Designing a minibinder against a VapC family toxin

The target is a type II toxin-antitoxin system VapC family toxin from Pseudomonadota.

Target sequence: MHVDASALTAMLLREPERDEFIDRLTLPGNKTTSAVSVLETIMAVRRALGAGTDALEAVRSILDKAQIEIAPIDESLIDGLADTHLRYGKGSGSPARLNLGDCFSYALAKRAQVPLLYKGDDFSHTDLA

Starting binder: DKYSKRYKIYEKILLKAEKKANGDEEKLEKIFVKEVRKYDPKISKKNAKPAFKILAFLVLGML

Every structure and every change in binding described here is a computed prediction, not a measurement.

The binder's Y7 rests against target D19, I22 and D23, hydrogen bonding to D23, while its Y10 and K45 make no steady contact. Would Y7->F, Y10->K and K45->E be a step backward?

Result: Yes, predicted binding worsens sharply, and the starting design remains the incumbent. K10 gains a salt bridge to target D23 and a hydrogen bond to T26, but F7 lacks the bonding hydroxyl, and binder E11 loses its bridge to target R18. E45 stays clear. No single mutation can be blamed.

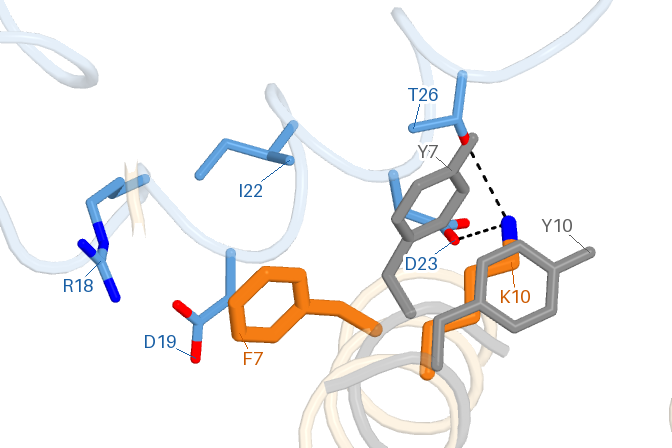
Y7->F and Y10->K near target R18, D19, I22, D23 and T26, with the old binder overlaid on the new pose, old side chains gray, new ones orange and target residues blue. Each close-up shows one of several predicted models, with close polar atoms joined by dashes; the text goes by what most predictions agree on, which may be fewer bonds.

Binder R6 forms a salt bridge with target D23, N47 grazes target T26 and P28, and L55 brushes target R18 and I22. What verdict would you give R6->K, N47->Q and L55->Y?

Result: Unfavourable; modelled binding goes down, and the candidate is dropped. K6 keeps the bridge and Q47 remains peripheral. Y55 hydrogen bonds to target D19 and meets I22, while binder Y7 leaves target I22 and D23 for R18. The added ring may displace a useful neighbour.

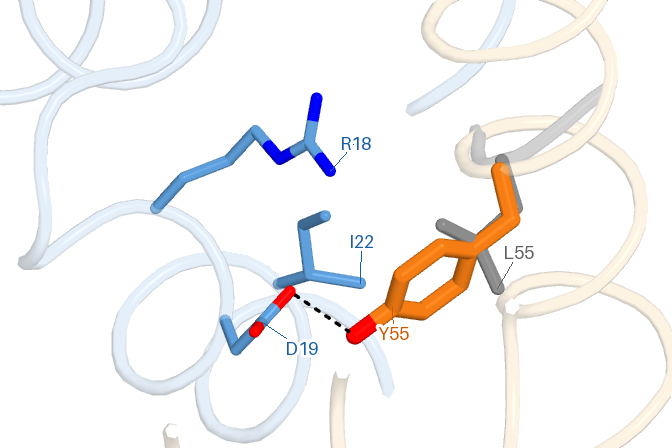
L55->Y beside target R18, D19 and I22.

Binder Y7 bonds to target D23, N47 skims target T26 and P28, and P50 leans on target T26. Should we expect Y7->F, N47->W and P50->Q to leave binding intact, or change it?

Result: The prediction changes for the better, and this candidate becomes the incumbent. W47 lies against the target's P28 and G29, a loop surface that plausibly suits a broad ring. Q50 bonds to the backbone of target K65 and touches Q67, while F7 keeps the tyrosine's packing partners. Binder S4 now hydrogen bonds to target D23, perhaps making up for the missing hydroxyl.

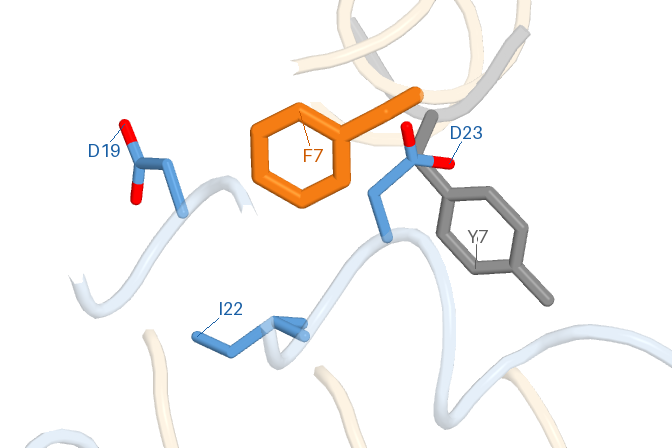
Y7->F beside target D19, I22 and D23, with the old binder overlaid on the new pose.

Binder Y10 and K19, in the first helix, have no steady partners, while K53, in the third, lies against target K65. Does binding rise after Y10->K, K19->E and K53->H?

Result: No, it is predicted to stay about flat, so the incumbent stands. H53 keeps the same partner and E19 finds none. K10 again bridges to target D23 and bonds to T26, but binder S4 loses its backbone bond to that aspartate. The polar gains and losses may cancel.

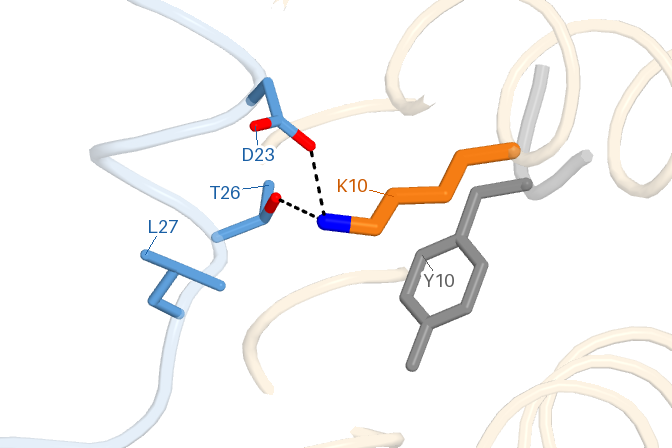
Y10->K beside target D23, T26 and L27.

Binder Q50 hydrogen bonds to the backbone of target K65 and touches Q67. A quick question: does Q50->I make the binder bind better?

Result: Yes, computed binding goes up, and I50 is carried forward. Isoleucine gives up the hydrogen bond and settles against target A66 and Q67. A nonpolar side chain probably suits this helix end because it costs less to withdraw from water than an amide does.

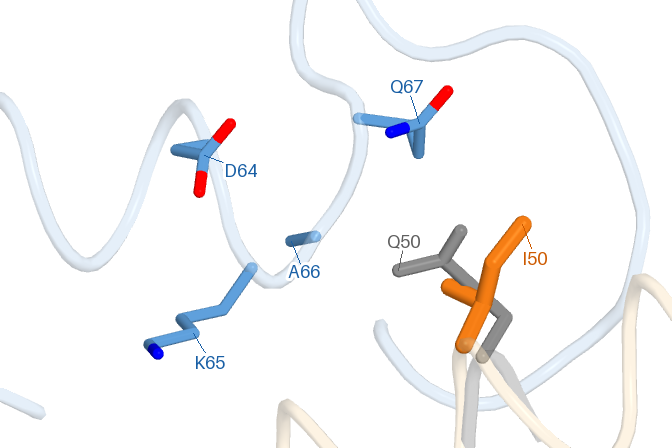
Q50->I beside target D64, K65, A66 and Q67.

Binder D1 has no steady contact, L55 now rests on target T26, and L63 just reaches target K65. With D1->N, L55->M and L63->N, would the complex be more or less stable?

Result: More stable in the model, and all three mutations join the incumbent. M55 still rests on target T26, N63 grazes target S61 and K65, and N1 remains free. Such similar contacts do not explain the gain.

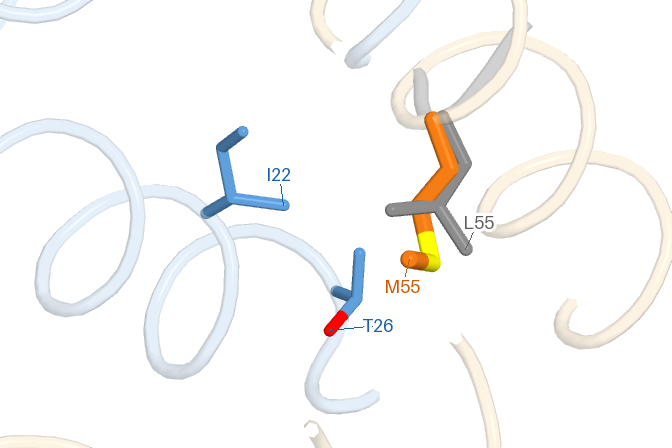
L55->M beside target I22 and T26.

Along the binder's third helix, W47 covers target P28 and G29, I50 meets target Q67, and M55 meets target T26. Would W47->N, I50->D and M55->Q set this binder back?

Result: Yes, predicted binding worsens greatly, and the incumbent stays. N47 touches only target P28, while D50 and Q55 hydrogen bond to target Q67 and T26, respectively. These bonds seem a poor exchange for nonpolar packing, since water can satisfy the same groups.

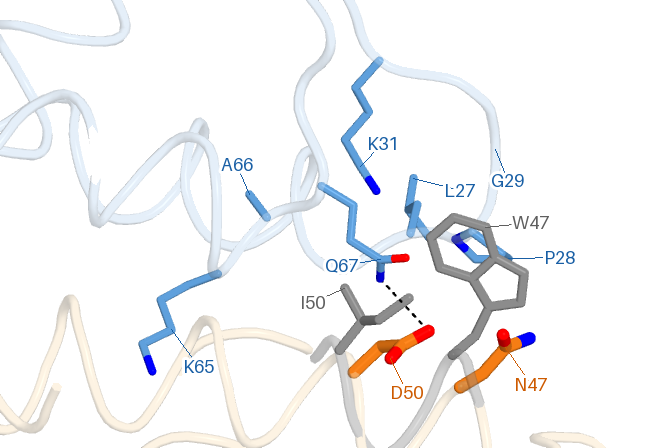
W47->N and I50->D near target P28, G29, K65, A66 and Q67.

Binder R6 bonds to target D23 and T26 and touches L27. I54 sits against target L25, T26 and A66, and F57 against target L12, S61, I62 and K65. How would you judge R6->A, I54->L and F57->W?

Result: Strongly unfavourable for predicted binding, so none is kept. The candidate has no reliable modelled placement, leaving its contacts unknown. Alanine cannot supply arginine's charge, and the reshaped hydrophobic side chains may fit poorly, but these effects cannot be separated.

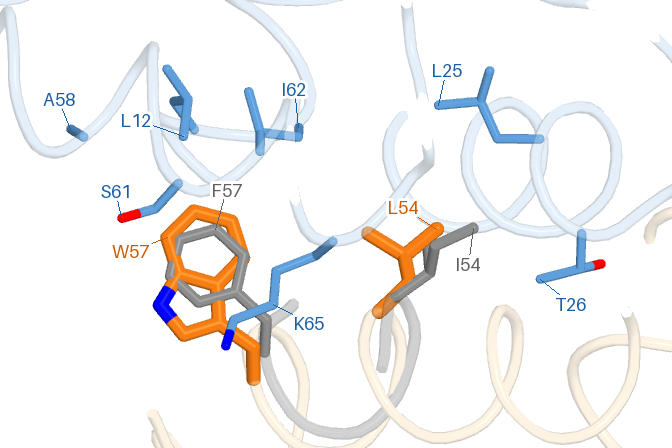
F57->W and I54->L with target L12, L25, T26, S61, I62 and K65.

Binder E11 sits near the like charge of target D19, M55 touches target T26, and V59 skims target R14, R18 and I22. Should E11->H, M55->Q and V59->Y leave binding intact, or alter it?

Result: They alter the prediction much for the worse, and the incumbent holds. Y59 meets target R18 and I22 and bonds to D19, but H11 has no steady partner, Q55 leaves target T26, and binder F57 loses target L12. The lost packing may outweigh any relief from repulsion.

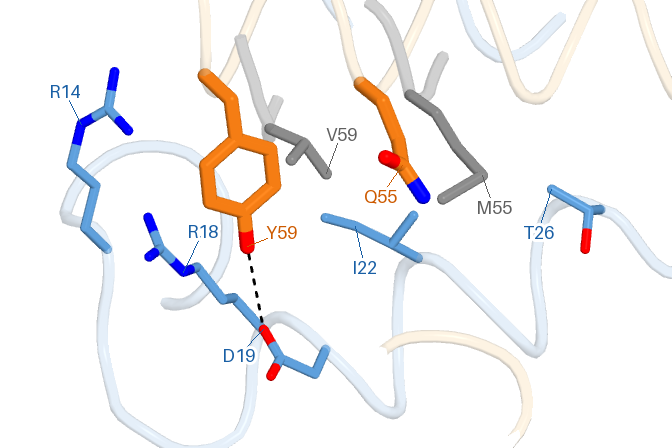
V59->Y and M55->Q near target R14, R18, D19, I22 and T26.

Binder Y3 lies on target D19 and D23, K53 on target K65, and F57 among target L12, S61, I62 and K65. Can you determine whether binding rises after Y3->R, K53->R and F57->A?

Result: Computed binding falls steeply, and the candidate is set aside. R3 and R53 form salt bridges with target D19 and D64, respectively, but A57 reaches only target K65. The new charge pairs apparently cannot replace the aromatic rings.

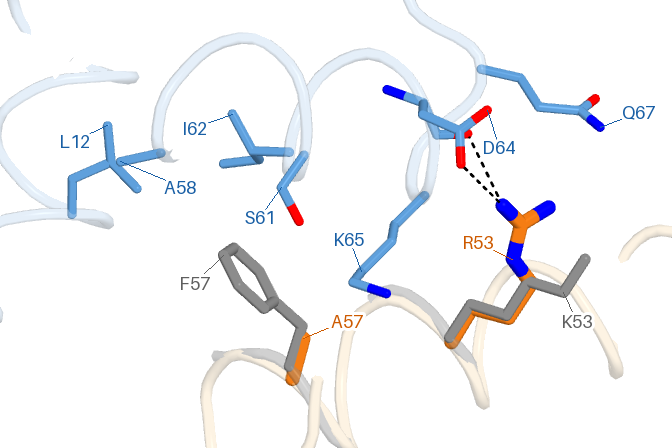
F57->A and K53->R near target L12, S61, I62, D64 and K65.

Binder S4 and R6 both hydrogen bond to target D23, and I54 nestles against target L25, T26 and A66. Do S4->V, R6->N and I54->P make it bind better?

Result: No, it is predicted to bind far worse, and the incumbent remains. No dependable arrangement of the complex emerges. Valine removes a hydroxyl, asparagine removes a charge, and proline tends to disrupt a helix, so any of them could contribute.

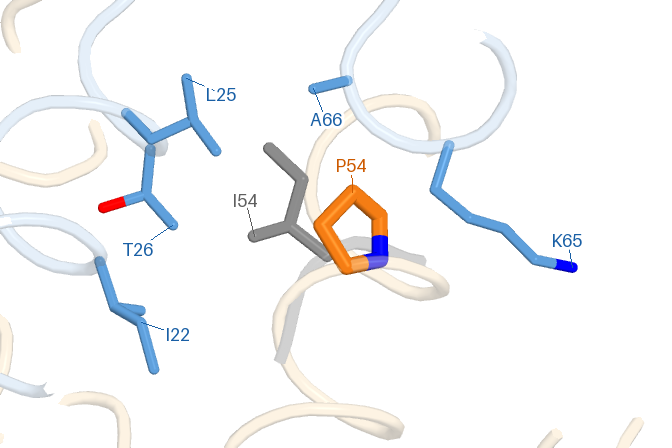
I54->P in an overlay with target I22, L25, T26, K65 and A66.

Binder I50 rests against target Q67. If I50->Q went in, would the complex be more or less stable?

Result: Less stable by prediction, so I50 stays. Glutamine recovers its bond to the backbone of target K65 and touches A66 and Q67, yet binder K2, Y3 and S4 each lose a contact. The comparison now favours isoleucine in both directions, suggesting that this hydrogen bond does not repay its cost.

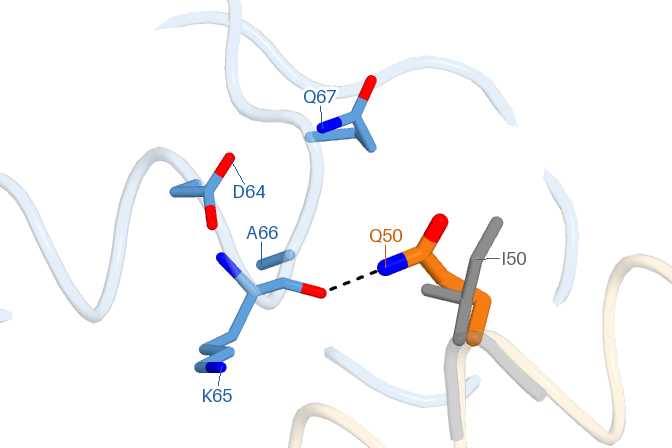
I50->Q beside target D64, K65, A66 and Q67.

Binder K53 lies alongside target K65. Would K53->H alone be a step backward?

Result: No, the prediction is more like standing still, and K53 is retained. Histidine touches the same target residue, and binder I43 picks up target P28. Lysine's particular chemistry seems unnecessary here.

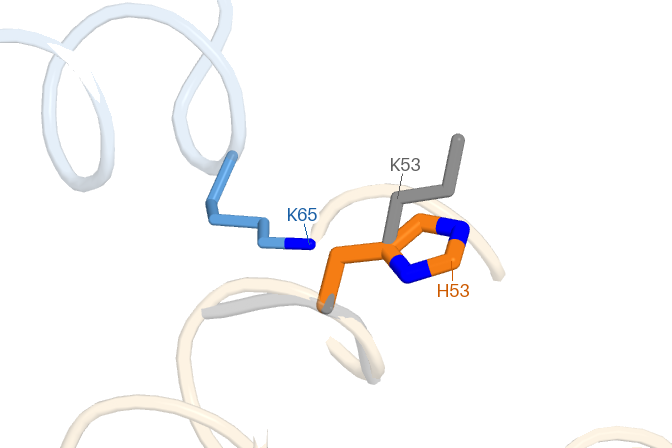
K53->H beside target K65.

Binder W47 spans target P28 and G29. What is your verdict on W47->N by itself?

Result: Unfavourable; expected binding goes down, and W47 stays. Asparagine keeps target P28 but loses G29. This isolates a contribution from tryptophan, probably its broader coverage of the loop.

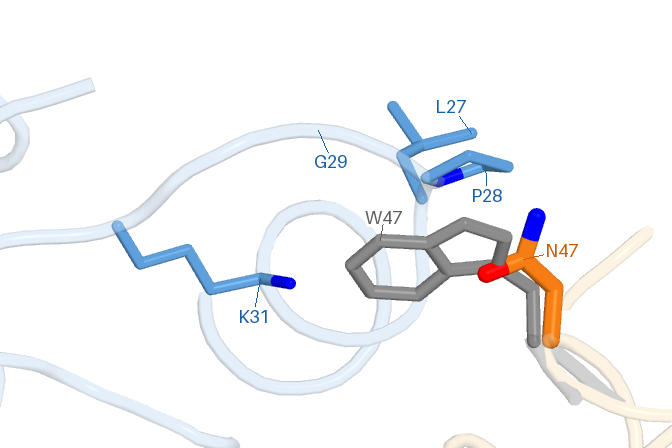
W47->N beside target L27, P28, G29 and K31.

Binder Y3 rests against the acidic target residues D19 and D23. Should we expect Y3->R to preserve binding, or change it?

Result: Modelled binding changes for the worse, so Y3 is kept. Arginine only brushes target E20 and D23, while binder K2 loses target E20 and binder S4 loses its bonds to target D23. The ring may position this binder loop in a way that a complementary charge does not.

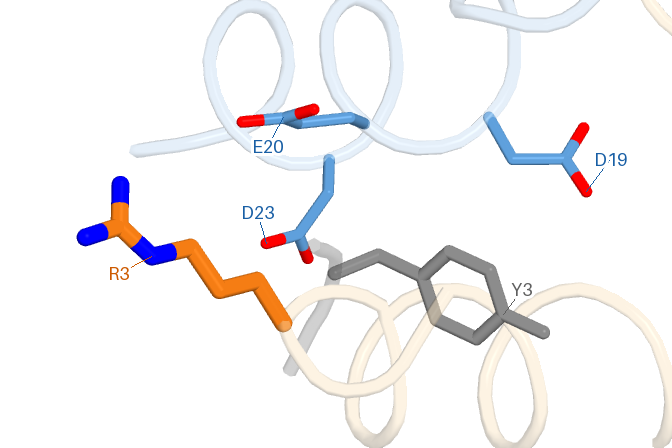
Y3->R beside target D19, E20 and D23.

Binder K2 touches target E20, R6 engages target D23, T26 and L27, and K53 meets target K65. Does binding rise after K2->F, R6->E and K53->R?

Result: No, predicted binding drops a long way, and the incumbent is unchanged. The candidate's position is too uncertain to assign contacts. Repulsion between binder E6 and target D23 is a plausible cause, though the other mutations may share the blame.

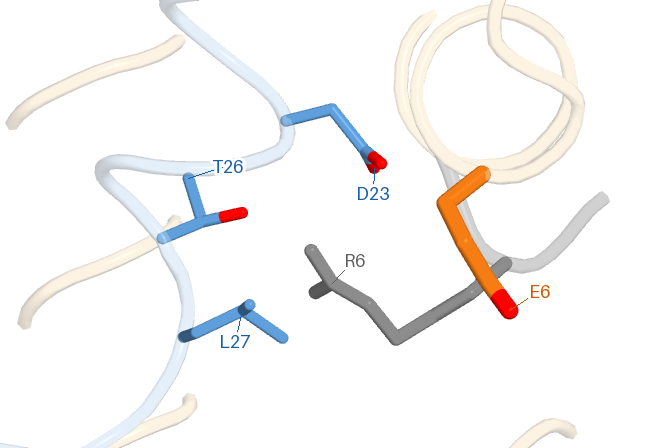
R6->E with target D23, T26 and L27.

Binder G61, in the loop after the third helix, makes only glancing contact with target R14. Does G61->Y improve binding?

Result: No, computed binding is far weaker, and G61 stays. Tyrosine finds no steady partner, binder F57 loses target L12, and binder L58 loses its backbone hydrogen bond to target R14. Glycine's small size or backbone freedom probably lets these neighbours seat properly.

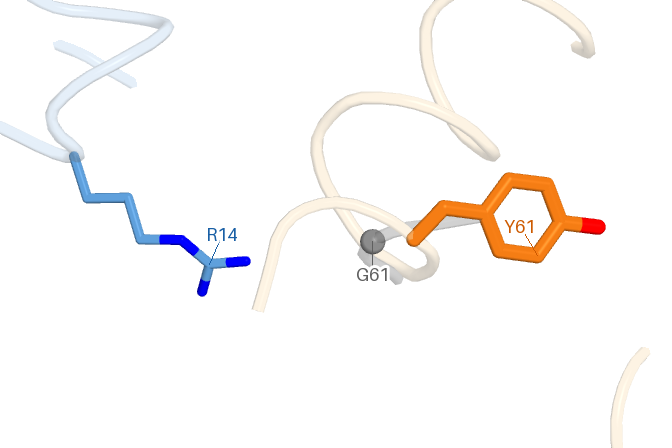
G61->Y beside target R14.

The best design overall carries D1->N, Y7->F, N47->W, P50->I, L55->M and L63->N, and is predicted to bind far better than the starting binder.

Final binder: NKYSKRFKIYEKILLKAEKKANGDEEKLEKIFVKEVRKYDPKISKKWAKIAFKIMAFLVLGMN

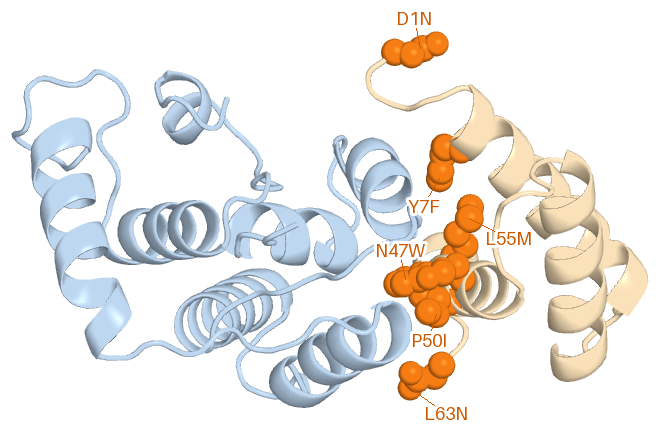
The final complex, with the target pale blue, the binder pale orange and side chains that differ from the start as orange spheres.

So what does this target want? The predictions favour a largely nonpolar face on the binder's third helix. Single mutations support a broad ring at 47, over target P28 and G29, and isoleucine rather than glutamine at 50, beside target Q67. The modelled contacts also argue for keeping I54 and M55 against target T26, F57 against target L12 and I62, and L58 against target M11, I22 and I62, although their contributions are not isolated. Binder position 53 accepts lysine or histidine.

Around target D23, the predictions favour an aromatic side chain at binder position 3 and, less directly, a hydrogen bonding serine at 4, a positive arginine at 6 and a packing ring at 7. They also favour glycine over a bulky ring at 61. Avoid trading nonpolar packing for extra hydrogen bonds or salt bridges, and check what each new contact costs its neighbours.